Designing a minibinder against an alphaproteobacterial Hpt domain

The target is an Hpt domain-containing protein from Alphaproteobacteria, or possibly one domain of it.

Target sequence: MTSESTWDESIVLDVAHLDGYTGGDTELAREVLKIFIDNAPSYLADLGDADCQSWRSSAHKLKGAARGIGAWRLARAAERAEFLGEPAANDDRRVAILKEMSARLEQLKERIQSF

Starting binder, 94 residues: MMEELRRVFREKLEGGGELTPEAIRELLRAAGAYMRYARDNGLMAPEVIHRTFKELLNLIVDARARAESGEDPRRALTAEKVERILDKLEAAEQ

Predicted complex (target, then binder):
């Protein structure tokens, strides 16, 4: 039985989750989100450069970071990347999921601009 | 206010108990409160506040990410790293 997390994938950024995390401090929330956005290109680059043995752990790291801020849509894509396990460097599924994660990250960046 | 921030971090990191998601949230809020205090009271230049607190917030955010992933948050958020960062903040105070 395949078990995906129960996160609502349609949610780009769960503001209530973030609010609970920061105690309602909007300035702090913006700093936390800025940190995520500053780090996210590095997470994606690490995943794209991963050999088959490091792929799962690289995806796992991005999943954790996205979950931390309540970015459920991006977190689901990272979870799916993690589920590939140890894909070979030329596995077309790596290319497809990296493309999807990049698109979801851009959605998140746009949502954060209006935050 | 710096002494209180150090005390809060030490209690959570050196106490020997589990570093729970609730504890990490408390640390984040304490860091945020100090950041606001430093800005509101002119303790350091705005760019120093942003740069120096970014380092601390990165440790806390990484710890939260680890907790969300079932990993040990203490591997990211160590007392040694925190004390070093807080020393930098204190040194930057006017």

The site was mostly helical. It included a nonpolar stretch (target Y21, L28, V32 and I35), several acids (D25, E27 and D38), and a patch running from H60 to G68. The binder faced it with helices 2 and 3. All structures and binding effects here were computed rather than measured, so they could be mistaken.

1. With L28M in helix 2, the binder's engagement with the target was predicted to be impaired. The leucine had packed against target Y21, T22, L28 and V32, and methionine kept all but T22. Binder R29 also lost T22, and binder A65 lost target G64. Methionine is similarly hydrophobic, but its unbranched, flexible chain may have filled this spot less snugly.

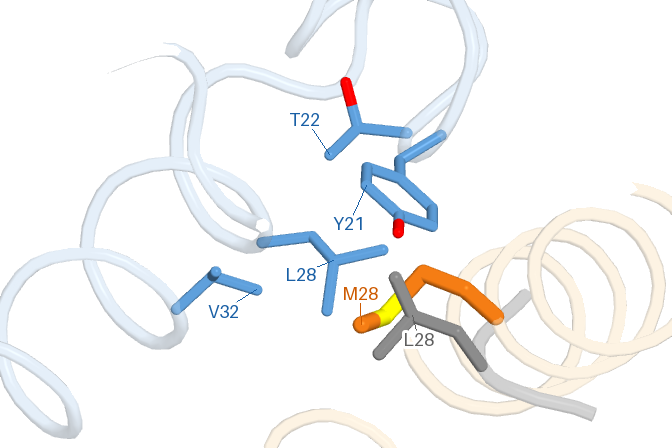
L28M beside target Y21, T22, L28 and V32, with the old side chain gray, the new one orange and target residues blue. Throughout, dashed lines are the polar contacts of just the one model drawn; the text follows the consensus of the predictions, so the two can differ.

2. The A65L variant, changed in helix 3, was expected to bind worse. Alanine had rested on target G64 and A65, while leucine reached only the latter, and binder E68 stopped packing against target R67. Such small target residues let a helix approach closely, so the added bulk probably held it off.

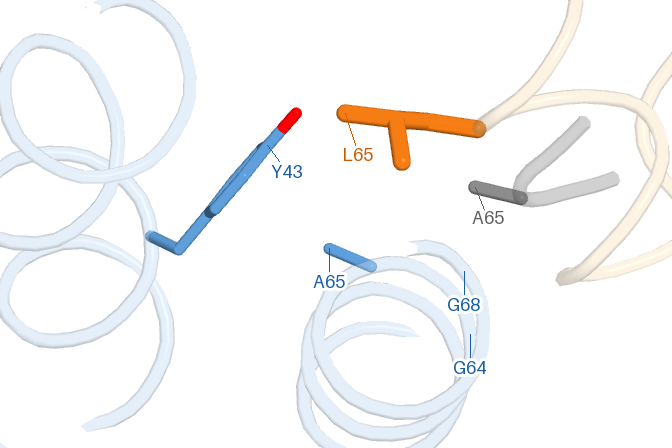
A65L with target Y43, G64, A65 and G68.

3. The model said R39Q, in helix 2, weakened the interface greatly. Arginine had formed a salt bridge with target E27, and the variant could not be placed reliably on the target. Glutamine is shorter and neutral, so the loss of positive charge near this acidic edge was a plausible cause.

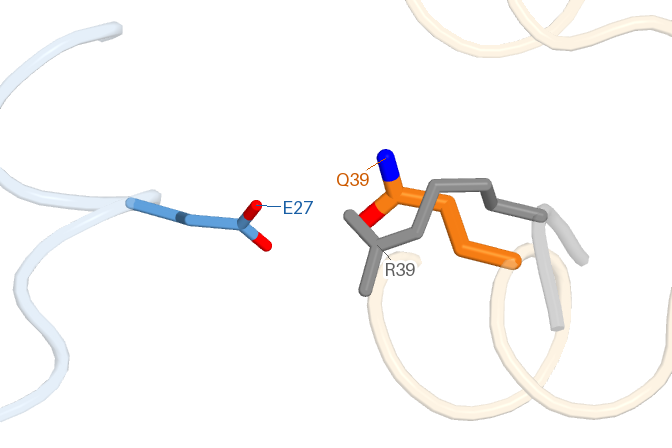
R39Q with target E27.

4. It seemed that R29L, in helix 2, left predicted affinity about where it was. Arginine had hydrogen-bonded to the target's G20 backbone and touched T22 and G23, whereas leucine kept only T22. Binder R25 picked up bonds to the backbone of target G20 and Y21, which may have compensated. The change was not kept.

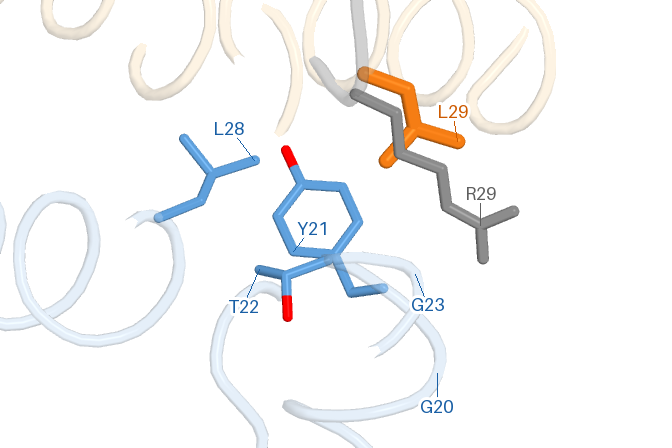
R29L with target G20, Y21, T22, G23 and L28.

5. Once the binder took on G42V, its modelled engagement was enhanced. Neither glycine nor valine at this loop position made lasting contact with the target, so the contacts did not explain the gain. Valine restricts the backbone more and might have steadied the loop, but that is a guess. This design became the parent sequence.

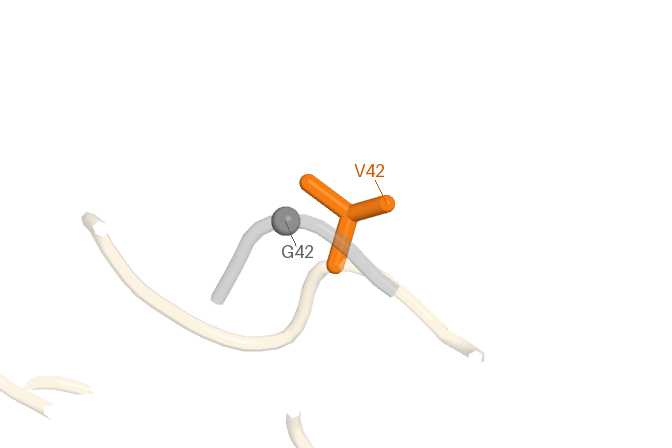
G42V, with no target residue near enough to draw.

6. The L57M variant, changed in helix 3, was predicted to bind far worse. Leucine had touched target L28 and I35, and methionine held only I35. Farther along the helix, binder V61 lost target V32, binder A65 lost target A65, and binder S69 traded a hydrogen bond with target H60 for one with R67. The spread of these losses suggested that methionine altered how the helix sat.

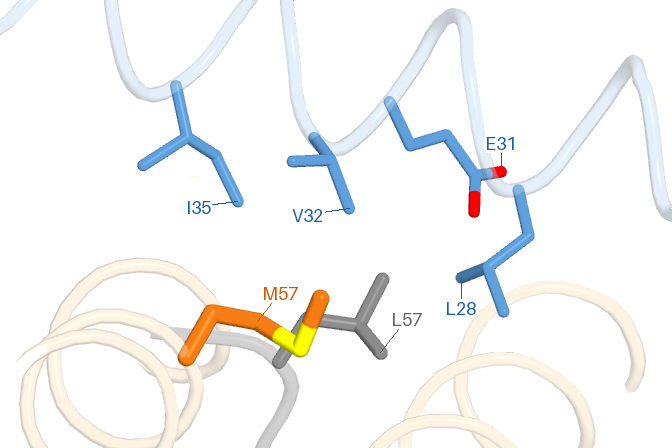
L57M with target L28, E31, V32 and I35.

7. According to the model, L28I weakened the interface severely. Leucine had nestled among target Y21, T22, L28 and V32, but the isoleucine variant had no dependable bound arrangement. The two residues are isomers, which pointed to shape: isoleucine branches next to the backbone, and may suit both the helix and this surface less well.

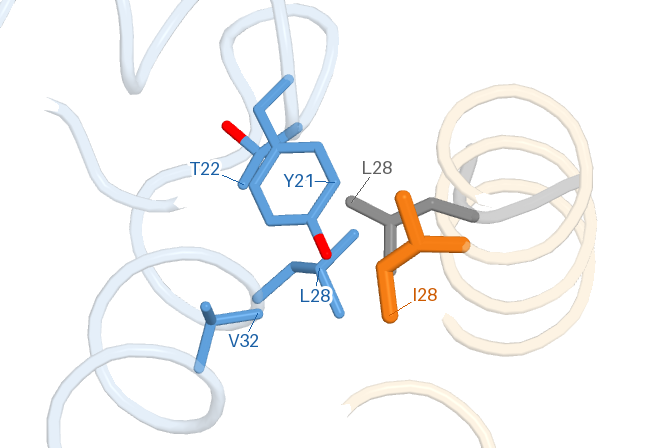
L28I with target Y21, T22, L28 and V32.

8. R25A, in helix 2, appeared to leave predicted affinity higher. Arginine had packed against target Y21, and alanine still did. Binder R29 gained a hydrogen bond to that tyrosine's backbone and binder R64 gained one to target H17, although the salt bridge from binder R39 to target E27 dropped out. Trimming the long side chain may have let its neighbors settle around Y21. The change joined G42V in the parent sequence.

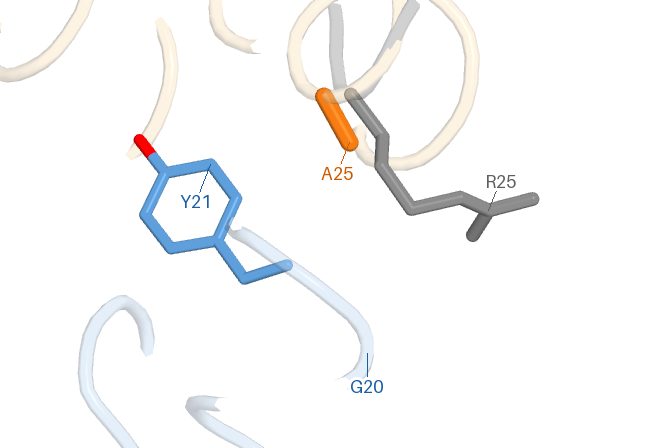
R25A with target G20 and Y21.

9. With R64L in helix 3, engagement was expected to be impaired. Arginine had hydrogen-bonded to target H17 and lain against Y21. Leucine kept Y21 and added G68, but could not make the hydrogen bond. Binder L28, R29 and E68 lost packing with target T22, G23 and G64, respectively. Binder R39 regained its salt bridge and binder E68 bonded to target Y21, apparently without making up the difference.

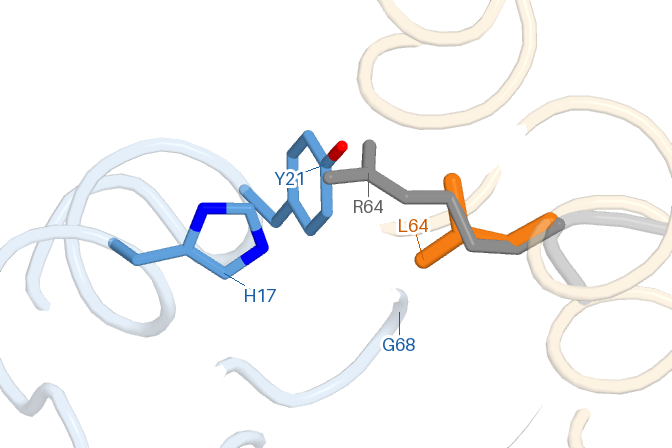
R64L with target H17, Y21 and G68.

10. The R64M variant bound the target better, by prediction. Methionine also gave up target H17 and kept Y21, so losing that bond could not alone explain the leucine result. Binder I24 now reached target Y21, K54 touched target I35, and N58 bonded to target N39, while binder L57 lost target L28 and a few other contacts lapsed. Methionine may have adapted to the tyrosine ring better than leucine did. It was carried into the parent sequence.

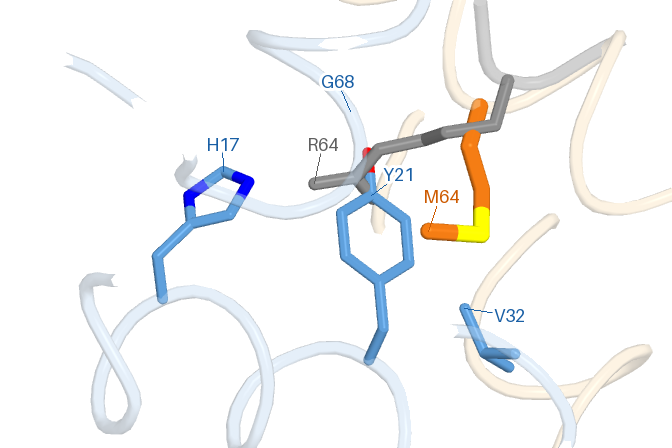
R64M with target H17, Y21, V32 and G68.

11. The model said L28K weakened the interface drastically. Leucine had been packed against target Y21, L28 and V32, and with lysine no trustworthy complex emerged. Burying a charge among nonpolar side chains is costly, which likely added to the sensitivity to shape already seen here.

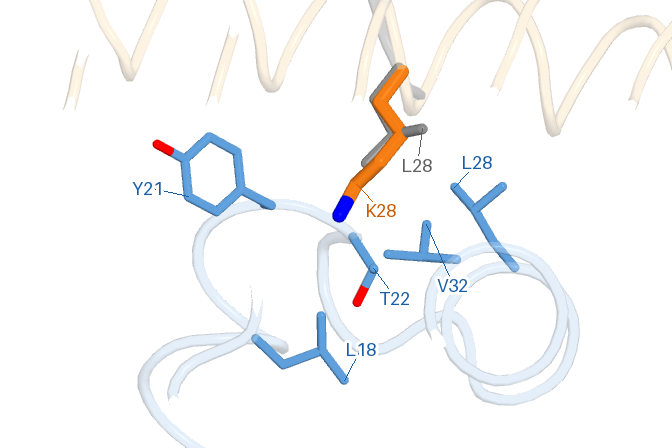
L28K, laid onto the parent sequence's pose, with target L18, Y21, T22, L28 and V32.

12. It seemed that S69A, in helix 3, left computed affinity about the same. Serine had touched target H60, and alanine did too, adding a hydrogen bond through the backbone. The serine hydroxyl therefore looked dispensable. With no clear gain, the parent sequence kept serine.

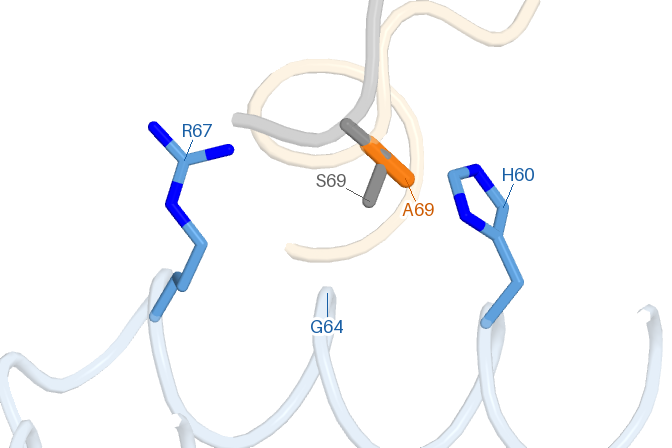
S69A with target H60, G64 and R67.

13. When the binder took on A25W, its predicted engagement was badly impaired. Tryptophan touched target Y21 as alanine had, but binder I24 and L28 both lost that tyrosine, and binder R29 lost its bond to the target's G20 backbone. Despite some new packing from helix 3, the large ring seemed to crowd out its neighbors.

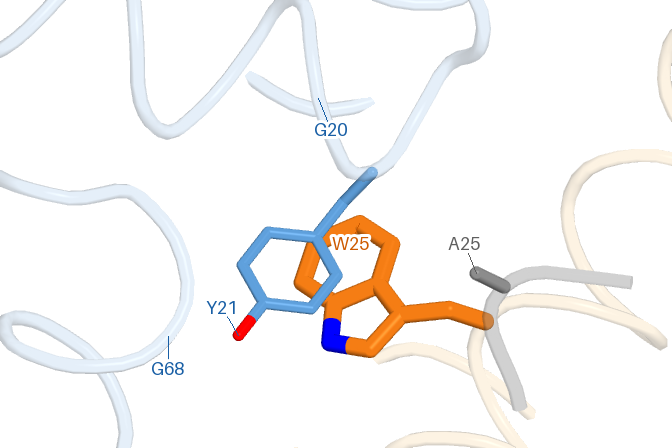
A25W with target G20, Y21 and G68.

14. The R39K variant was modelled as binding about equally. Lysine preserved the salt bridge that arginine had made with target E27. Set beside the glutamine result, this suggested that positive charge mattered more than which basic residue supplied it. Arginine stayed.

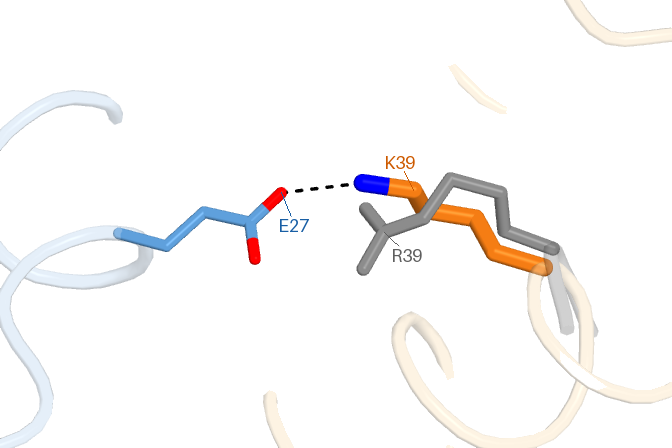
R39K with target E27.

15. In the model, N58Y in helix 3 left the interface about as strong. Asparagine had packed on target I35 and hydrogen-bonded to N39, while tyrosine kept I35 and bonded to D38 instead. Binder K54 lost target I35, and binder E71 lost its bond to target H60. There appeared to be room for a ring but no net benefit, and it was not adopted.

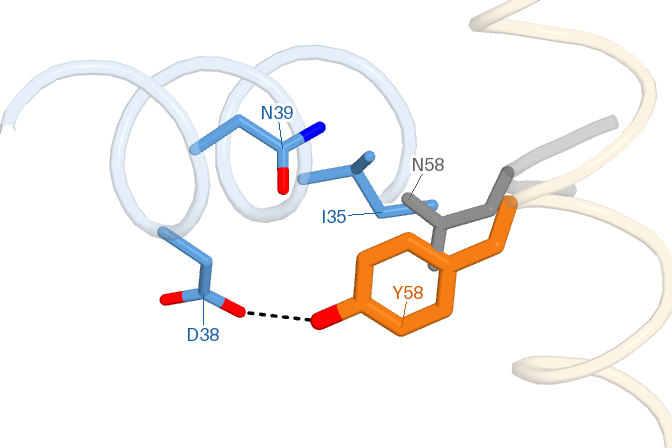
N58Y with target I35, D38 and N39.

16. N58K appeared to leave expected affinity where it was. Lysine kept the packing on target I35 but dropped the bond to N39. Binder K54 and E71 lost the same contacts as with tyrosine, and binder L57 regained target L28. The N39 bond thus seemed optional, though asparagine remained in the parent sequence.

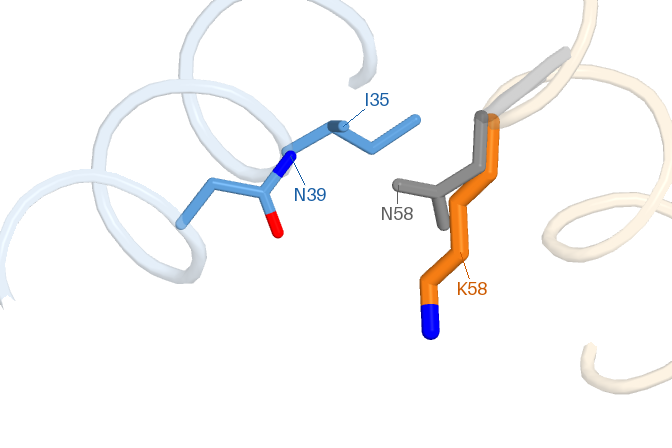
N58K with target I35 and N39.

17. With A25E, engagement was predicted to be severely impaired. Glutamate still touched target Y21, but binder I24 lost that residue, K54 lost target I35, and E71 lost target H60. Those modest losses did not fully explain the drop. Glutamate may have been too large, as arginine and tryptophan seemed to be, and its charge may have been unwelcome near the target's backbone carbonyls.

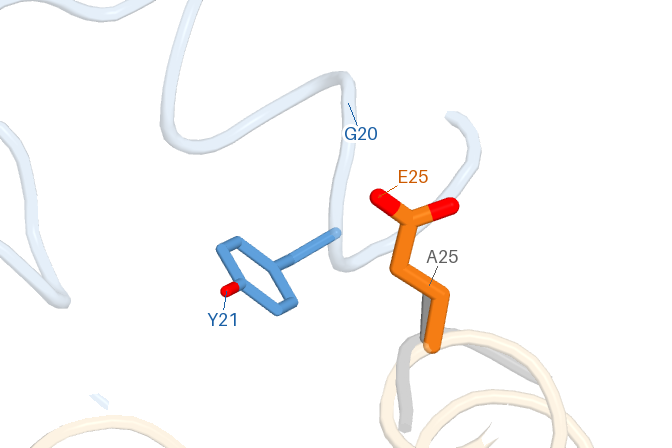
A25E with target G20 and Y21.

18. The M64I variant was computed to bind about equally. Isoleucine kept methionine's contact with target Y21 and added G68, while binder I24 lost the tyrosine and binder K54 came near the like-charged target K34. Leucine had touched the same two target residues yet fared poorly, a difference the contacts left unexplained. Methionine was retained.

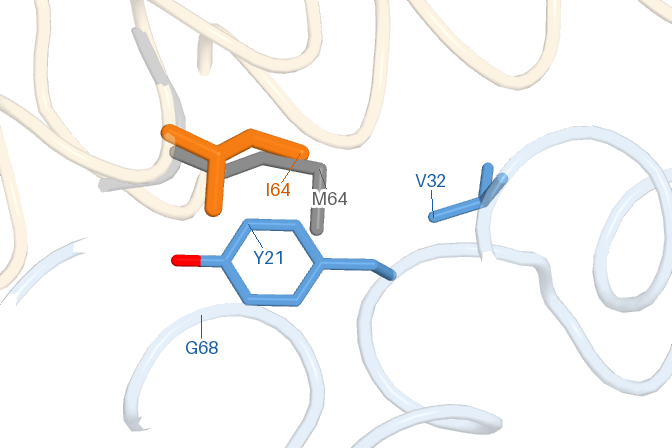
M64I with target Y21, V32 and G68.

19. The model said S69E left the interface roughly as strong. Serine had touched only target H60, whereas glutamate also packed against G64 and R67 and formed salt bridges with K63 and R67. However, binder A65 lost target A65 and binder E68 lost target G68. These losses, or the cost of stripping water from charged groups, may have offset the new pairs. The change was not kept.

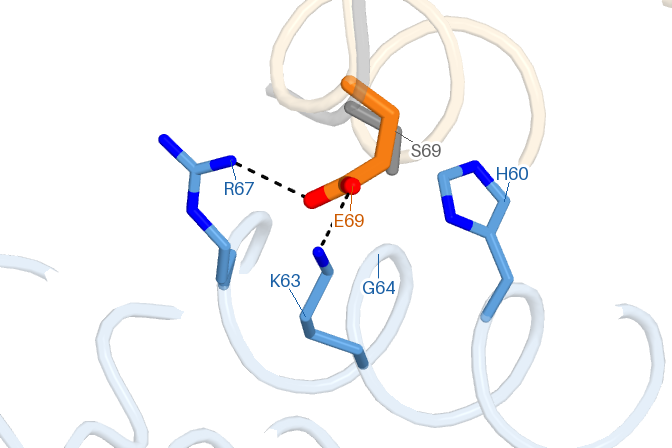
S69E with target H60, K63, G64 and R67.

The best design overall was design 10, carrying R25A, G42V and R64M. It was predicted to bind far better than the starting binder, with a confidently modelled interface.

Final sequence: MMEELRRVFREKLEGGGELTPEAIAELLRAAGAYMRYARDNVLMAPEVIHRTFKELLNLIVDAMARAESGEDPRRALTAEKVERILDKLEAAEQ

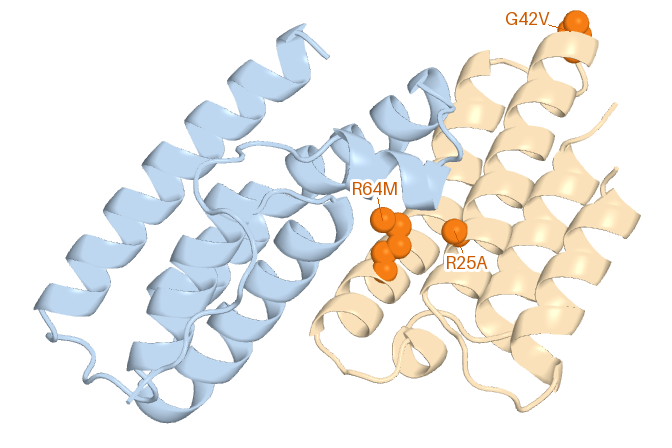
The final complex, with the target pale blue, the binder pale orange and side chains that differ from the start as orange spheres.

The predictions favored a closely fitted nonpolar core. Binder position 28 wanted leucine against target Y21, L28 and V32, and position 57 preferred leucine to methionine beside target I35, with binder V61 packing nearby. Around target Y21, they favored a small alanine at binder 25 and methionine or isoleucine at 64. Alanine suited binder 65, facing target G64 and A65, and arginine or lysine suited binder 39, opposite target E27. Valine was favored over glycine at loop position 42, for unclear reasons.

Binder positions 29, 58 and 69 tolerated the changes tried, and extra polar contacts at 69 brought no predicted gain. The things to avoid, on these predictions, were bulk at 25 or 65, glutamate at 25, leucine at 64, loss of the positive charge at 39, and even conservative replacements of the leucines at 28 and 57.